User: The target is bacterial 2-deoxy-D-gluconate 3-dehydrogenase.

Target sequence: MTLSLTNRTALVTGASGGLGRHFAGVLAAAGARVALAARRRESLDAAVAEIEAAGGQAIAVPLDVTDAASVRTGVREAAGALGGLDILVNNAGATVAKPALDYAEEEWDRVIDTNLKGAFLTAQETARVMREQGRGGSIVNIASILGLRVAGHVVAYTASKAGLVQMTQALALEWARYGIRVNALAPGYMETDLNRDFLATDAGQALIRRVPQRRLGRLADLDGPLLLLCSDASAYMTGAVVPVDGGHLVSTL

Starting minibinder: MTYEEKKDELESLIYEIMYGSWYAGDDDDDDDDDSEEGRYQYYRNLTQRVEELVAEIKEDEKRN

Structure prediction before any mutation:
């Protein structure tokens, strides 16, 4: 059994930086041809160049997940340029962190429209392409352990990720007859370049102590689970929600 | 700021750092001359604010 994605084609949303850029690199290194999607093409140039320098194949596609017309155009452009779509990674997201009583309606809408509605619109259009191709596919939604348990001050994010978990299962049920698998990856706390300085502080160390494995995840800890869900190695998995969190989800109260 | 307000701000900053940093800020808005340096500085400023709040909270707790 192999996790190779040779000759497969993939679309990754929110791919100009952060987790999405990392996922695109992982898929390309596994042999996929990857369309990296973000609102602005130029924000993707460095990520595409990095993949190409490593011997991978990538293209940049403008795609705003909050805009239905942009989703249709972007998904169809990716499919056309790559010769089809076999894999979707729904990664684009937003967060607002503040007490729930201080949320503006616009802030709530921004999070829900990006994390939940945008993931649905992109999955829907991608599934239409996969049906036309007639060879199935794999959709991986990037959720969070906040889709399965809660924290304060992130109410819209929490709601959006819980909705994404349930939507993953609903779409898995409906699309199984088309050979389209729909699964979710649910990361816990992840170390990134942007939060590394914070993790060195007393507050950051306190967060680390709450994780059963006593460290935060590194982006590479997501590689195996991502490749599993994207490849034929998970052919009998649909509707699954896979935590990668160092045990945080099941930590004691 | 009151003690409770400081603790609320601290909690908000922690989650902004931990979850906001997953996503490329460029995806949302970038008519400015954005750079990765601007995003790094944004999160460094949040970290500095966290350290300031922690120090203030500890000082408040000594007085109580």
């Amino acid at each position: 059994m192999t996790l190779s994605l040779t000759n497969r084609t993939a679309l990754v949303t929110g791919a100009s930086g952060g987790l999405g850029r990392h996922f695109a690199g992982v898929l390309a290194a596994a042999g996929a041809r990857v369309a990296l999607a973000a609102r602005r093409r130029e924000s993707l140039d460095a990520a595409v160049a990095e993949i190409e320098a490593a011997g991978g194949q990538a293209i940049a596609v403008p795609l705003d997940v909050t805009d239905a017309a942009s989703v249709r155009t972007g998904v169809r452009e990716a499919a056309g340029a790559l010769g089809g779509l076999d894999i979707l990674v729904n990664n684009a997201g937003a967060t607002v962190a503040k007490p729930a009583l201080d949320y503006a309606e616009e802030e709530w809408d921004r999070v829900i429209d990006t994390n939940l509605k945008g993931a649905f619109l992109t999955a829907q259009e991608t599934a239409r392409v996969m049906r036309e191709q007639g060879r199935g596919g794999s959709i991986v939604n990037i959720a969070s352990i906040l889709g399965l348990r809660v924290a304060g001050h992130v109410v819209a994010y929490t709601a959006s990720k819980a909705g994404l978990v349930q939507m993953t299962q609903a779409l898995a049920l409906e699309w199984a007859r088309y050979g389209i698998r729909v699964n979710a990856l649910a990361p816990g706390y992840m170390e990134t370049d942007l939060n590394r300085d914070f993790l060195a502080t007393d507050a950051g160390q306190a967060l680390i102590r709450r994780v059963p494995q006593r460290r935060l995840g590194r982006l590479a800890d997501l590689d195996g689970p991502l490749l599993l869900l994207c490849s034929d190695a998970s052919a009998y998995m649909t509707g699954a929600v896979v935590p990668v969190d160092g045990g945080h989800l099941v930590s004691t109260l | 700021m009151t003690y409770e307000e400081k603790k609320d701000e601290l909690e908000s900053l922690i989650y902004e750092i931990m979850y906001g940093s997953w996503y490329a800020g460029d995806d949302d808005d970038d008519d400015d001359d954005d750079s990765e340096e601007g995003r790094y500085q944004y999160y460094r400023n949040l970290t500095q604010r966290v350290e300031e709040l922690v120090a203030e909270i500890k000082e408040d707790e000594k007085r109580n």

None of these binders has been made or assayed, so structures and binding effects alike are predictions. What does Ser12Leu/Tyr23Ile/Asp28Ala do?

Model: It is predicted to impair binding severely. Ile23 loses tyrosine's hydrogen bonds to target Tyr157 and Lys161, and Leu12 trades those to target His153 for packing. Position 28 makes little contact either way. The lost bonds probably matter, though no mutation is isolated.

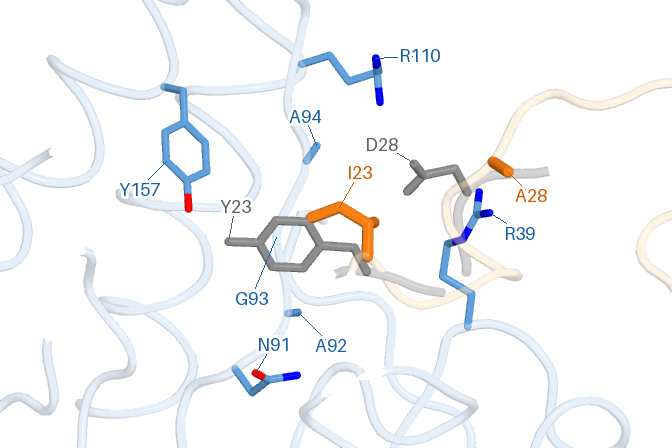
Tyr23Ile and Asp28Ala near target Arg39, Gly93 and Tyr157, with old side chains gray, new ones orange and target residues blue. In every panel, a dashed line is a polar contact in that particular model; the discussion ignores those that don't recur across predictions.

User: What about Ser21Glu/Trp22Leu/Asp30Asn?

Model: This mutant is predicted to impair binding. Leu22 still meets target Leu19 but misses Ser144, Pro187 and Met190, and Asn30 drops a salt bridge to target Arg40. Glu21 keeps serine's hydrogen-bond partners.

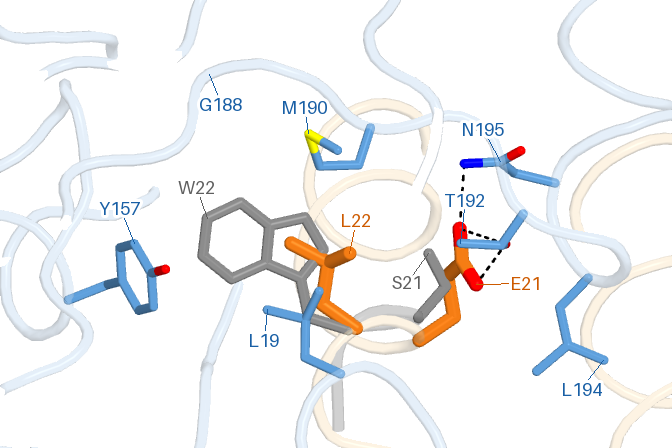
Trp22Leu and Ser21Glu beside target Leu19, Met190, Thr192 and Asn195.

User: And Asp27Tyr?

Model: It is predicted to improve binding and becomes the incumbent. The loop aspartate hardly reaches the target. Tyrosine nestles among target Arg39, Asp64, Val65, Thr66, Ala92 and Thr114 and hydrogen-bonds to the backbone of Leu63 and Val65, apparently anchoring the loop in an unused pocket.

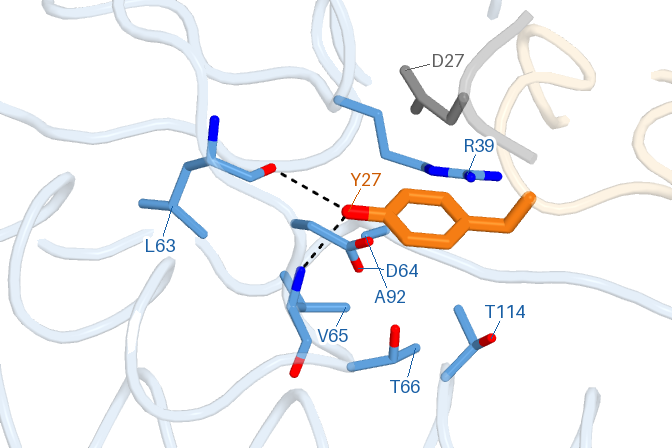
Asp27Tyr near target Leu63, Val65 and Thr114, with the old binder laid onto the new pose.

User: How does Tyr19Ser/Ser21Pro/Tyr27Asp compare with that incumbent?

Model: Binding is predicted to be greatly impaired. Asp27 abandons the pocket, Ser19 loses packing against target Leu146, Tyr157 and Tyr189, and Pro21 lacks the hydrogen bonds to target Thr192 and Asn195. Any of these could contribute.

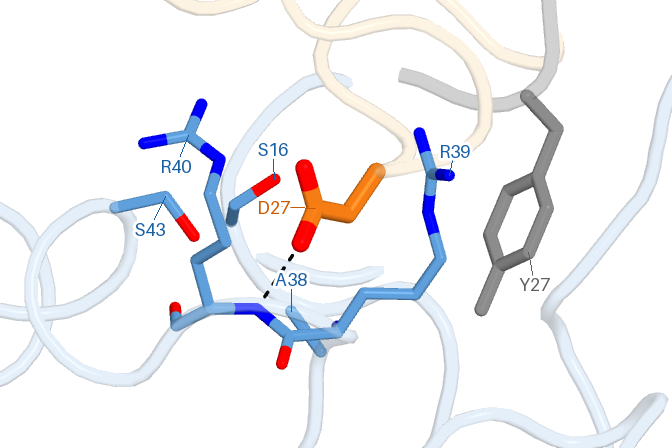
Tyr27Asp near target Arg39 and Arg40, with the old binder superimposed on the new pose.

User: What happens with Tyr27Phe?

Model: Removing the hydroxyl is predicted to impair binding. Both bonds to the target backbone vanish, and the ring shifts to lie against target Ala94, Arg110 and Thr114. This suggests the hydroxyl holds the ring in place.

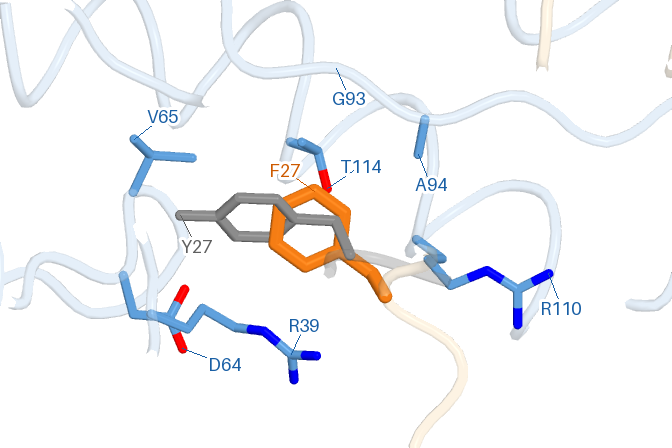
Tyr27Phe among target Val65, Ala94, Arg110 and Thr114.

User: And Ala24Val?

Model: Valine is predicted to impair binding. Alanine fits against target Ser16 and Gly17, whereas valine meets Leu194 instead, and binder Ser21 loses its bond to target Asn195. The spot may be too tight for a branched side chain.

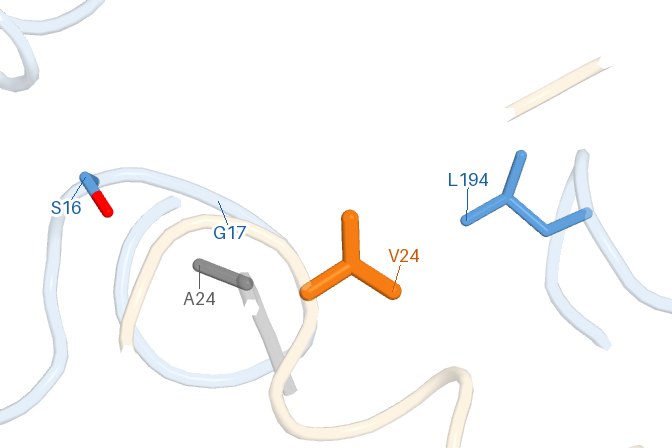
Ala24Val with target Ser16, Gly17 and Leu194.

User: What does Glu11Asn/Tyr23Leu/Tyr27Gln do?

Model: Together they are predicted to impair binding. Asn11 gains a hydrogen bond to target His153, but Leu23 loses those to target Tyr157 and Lys161, and Gln27 only grazes the surface. Losing both tyrosines probably outweighs the gain.

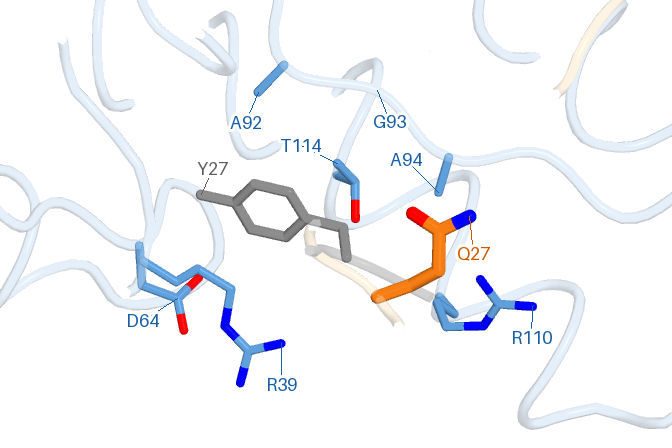
Tyr27Gln near target Arg39, Gly93 and Arg110.

User: How about Ser21Val?

Model: This mutation is predicted to impair binding. Valine rests against target Leu194 and Asn195 but has no hydroxyl to bond with Thr192 and Asn195, so those polar contacts appear to count.

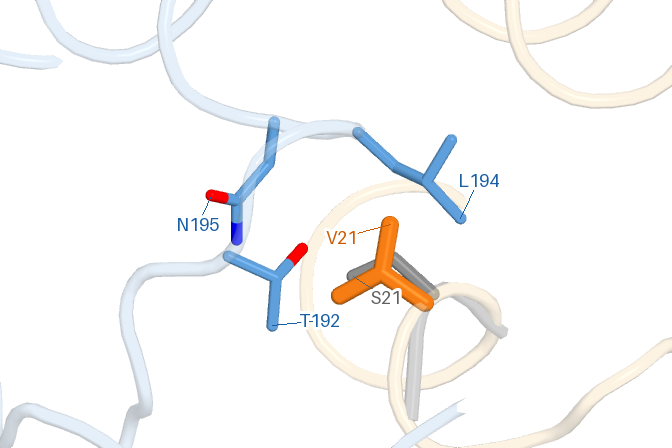
Ser21Val beside target Thr192, Leu194 and Asn195.

User: And Glu51Asp?

Model: Predicted binding is essentially unchanged, and the incumbent stays. Glutamate, on the second helix, touches target Thr201, while the shorter aspartate scarcely does. That contact seems to add little.

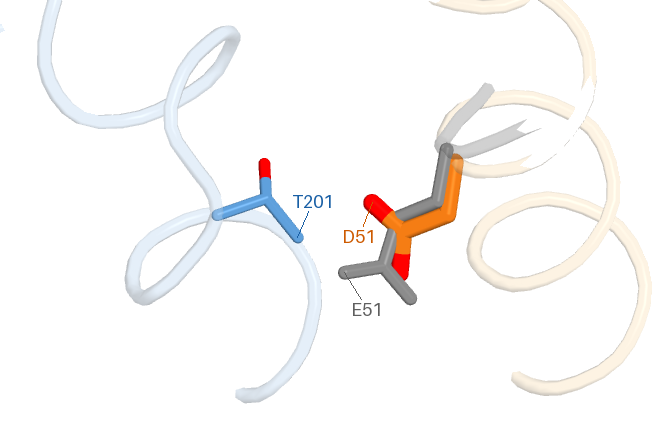
Glu51Asp opposite target Thr201.

User: What about Ile17Val/Ser21Glu/Tyr23His?

Model: The trio is predicted to impair binding sharply. Val17 keeps its partners, but Glu21 loses serine's hydrogen bonds this time, and His23 bonds to target Tyr157 without reaching Lys161. Binder Trp22 also loses its backbone bond to target Leu19, suggesting a disturbance where the first helix ends.

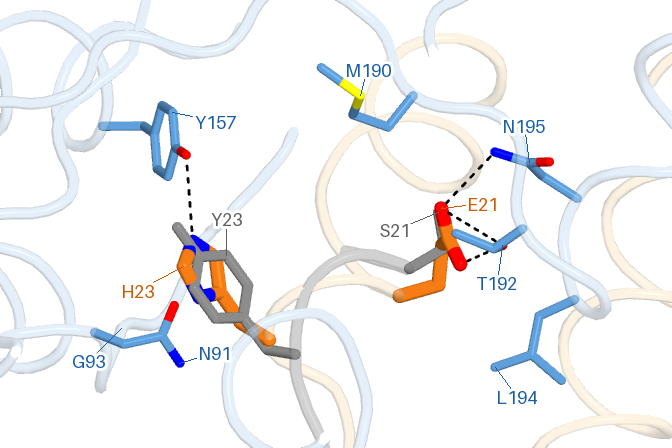
Tyr23His and Ser21Glu near target Tyr157, Thr192 and Asn195.

User: How does Glu11Lys/Tyr15Met/Tyr43Phe fare?

Model: It is predicted to improve binding, so these mutations join Tyr27 in the incumbent. Lys11 still touches target His153, and Phe43 target Leu194. Met15 keeps target Val154 but loses Ala151 and Tyr189. These contacts do not explain the gain.

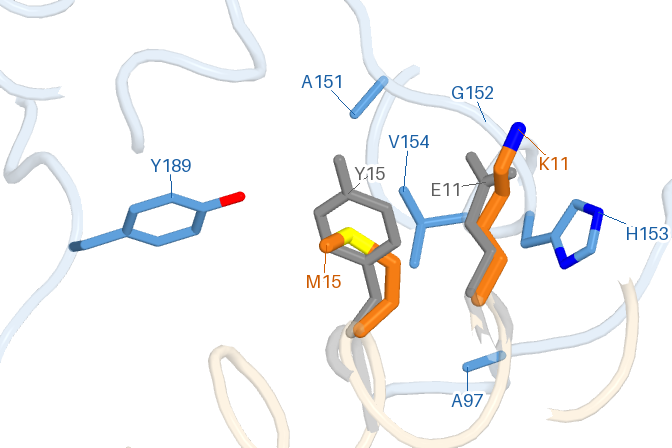
Tyr15Met and Glu11Lys near target His153, Val154 and Tyr189.

User: And Asp29Pro/Tyr40Arg/Glu51Lys on that background?

Model: The combination is predicted to impair binding. Arg40 replaces a hydrogen bond to target Asp193 with a salt bridge, and Lys51 stays on target Thr201. However, binder Tyr27 loses its bond to target Leu63, perhaps because proline reshapes the loop.

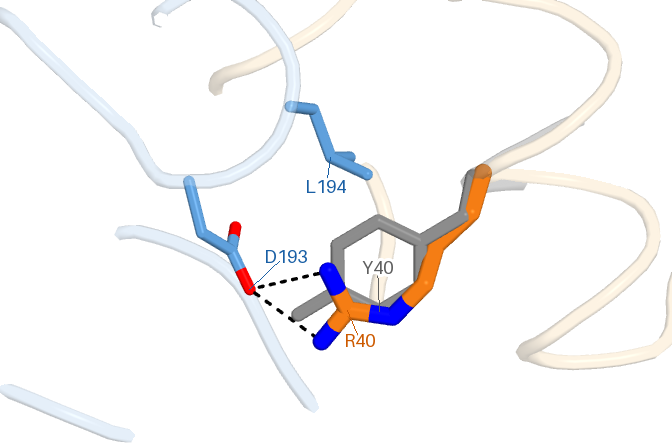
Tyr40Arg beside target Asp193 and Leu194.

User: What does Glu16Gln/Arg39Lys/Phe43Asp do?

Model: It is predicted to impair binding heavily. Gln16 adds a bond to the backbone of target Ala97, and binder Lys39 and Asp43 still touch target Leu194. No lost contact explains it, but replacing a ring with a carboxylate beside that leucine is plausibly costly.

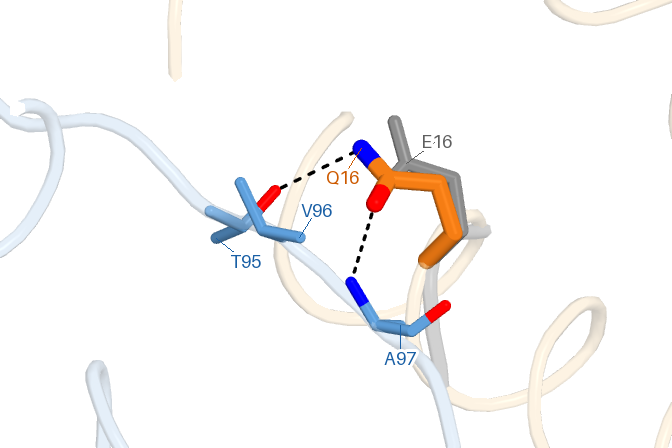
Glu16Gln alongside target Thr95, Val96 and Ala97.

User: And Gly20Phe?

Model: The added ring is predicted to impair binding. It presses on target Thr95, which glycine only brushes, while binder Ser21 loses its bond to target Thr192 and binder Ile14 leaves target Leu207. Its bulk may nudge the helix.

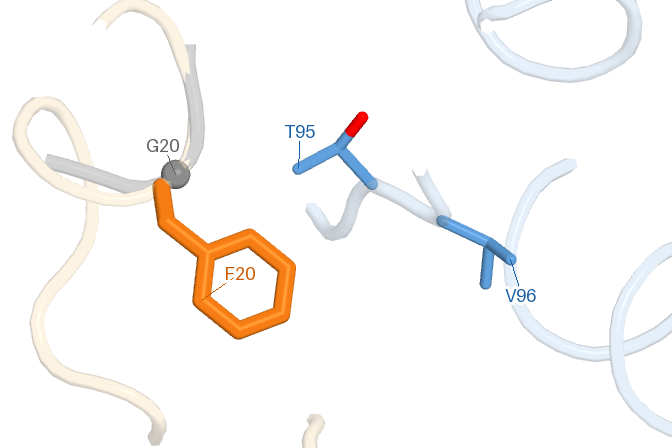
Gly20Phe next to target Thr95 and Val96.

User: What about Lys11Glu/Trp22Met/Tyr27Asp?

Model: These are predicted to impair binding. Glu11 stays on target His153, but Met22 retains only packing against target Leu19, without the backbone bond. Asp27 swaps the pocket for bonds to target Arg39 and Arg40, which apparently do not compensate.

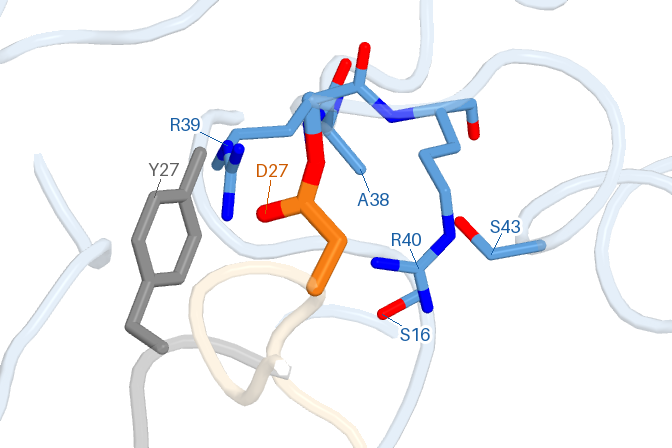
Tyr27Asp near target Ala38, Arg39 and Arg40, with the old binder laid onto the new pose.

User: And Trp22Leu/Asp29Pro/Tyr40Arg?

Model: Binding is predicted to be impaired. Leu22 misses target Ser144 and Pro187, while binder Arg40 again pairs with target Asp193. Binder Tyr27 loses both bonds to the target backbone, which again suggests, without isolating it, an effect of Pro29.

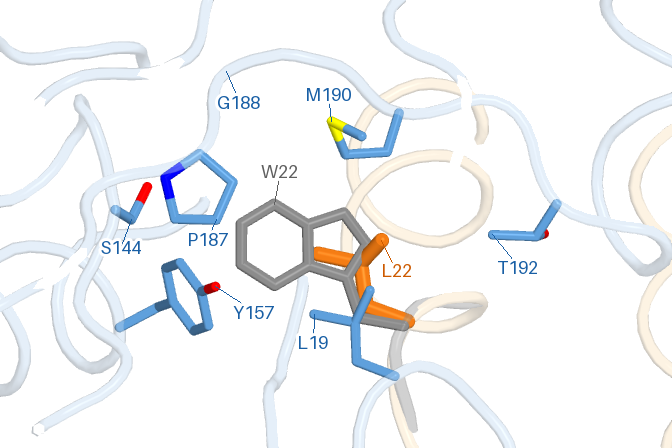
Trp22Leu among target Leu19, Ser144, Pro187 and Met190.

User: How does Lys11Leu/Tyr19Ile/Trp22Leu do?

Model: It is predicted to leave binding about the same, so the incumbent stands. Leu22 covers less than tryptophan but keeps the backbone bond to target Leu19. Ile19 trades target Tyr189 for Thr95 and Val154, and Leu11 adds target Gly152, possibly offsetting the loss.

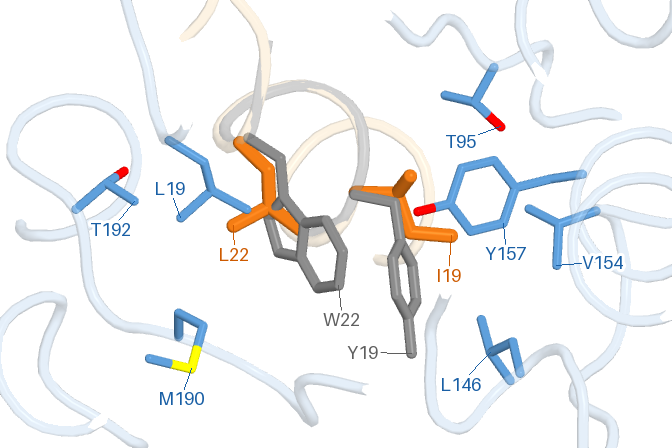
Trp22Leu and Tyr19Ile near target Leu19, Leu146, Val154 and Met190.

User: And Tyr19Ile/Asp29Pro/Phe43Tyr?

Model: This mutant is predicted to impair binding greatly. Ile19 has the same partners as in the previous mutant, Tyr43 stays on target Leu194, and Pro29 makes little contact. Binder Trp22, though, loses its backbone bond to target Leu19. A proline-driven loop shift is one possible cause.

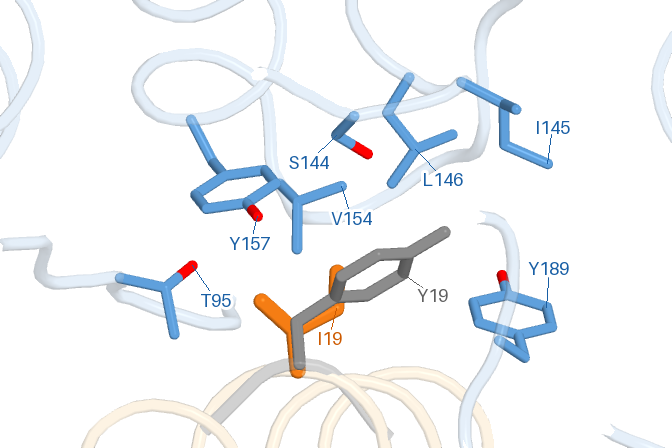
Tyr19Ile among target Thr95, Leu146, Val154 and Tyr157.

User: Which design is best overall, and what does this target want?

Model: The best carries Glu11Lys/Tyr15Met/Asp27Tyr/Tyr43Phe. Its interface is confidently modelled, and it is predicted to bind far better than the start.

Final sequence: MTYEEKKDELKSLIMEIMYGSWYAGDYDDDDDDDSEEGRYQYFRNLTQRVEELVAEIKEDEKRN

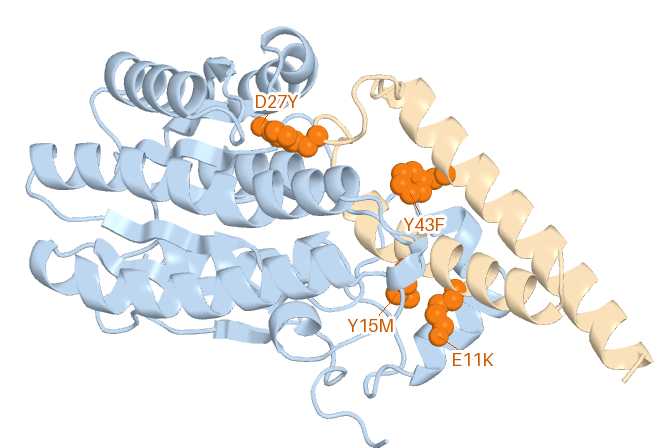
The final complex, with the target pale blue, the binder pale orange and side chains that differ from the start as orange spheres.

The predictions favor precisely placed hydroxyls at the end of the first helix and in the following loop. Single mutations support Tyr27, bonding to the backbone of target Leu63 and Val65, and Ser21, bonding to target Thr192 and Asn195. Combined mutants also point to Tyr23, which reaches target Tyr157 and Lys161.

Around these, the models favor hydrophobic packing: binder Ile14 and Met18 on target Phe198 and Leu207, binder Phe43 on target Leu194, and large side chains at binder positions 19 and 22, with the backbone bond from 22 to target Leu19 intact. Tyrosine and tryptophan serve there, though isoleucine and leucine are tolerated in one combination. The predictions disfavor extra bulk at binder Gly20 and Ala24 and, less certainly, proline at 29 or a negative charge at 43.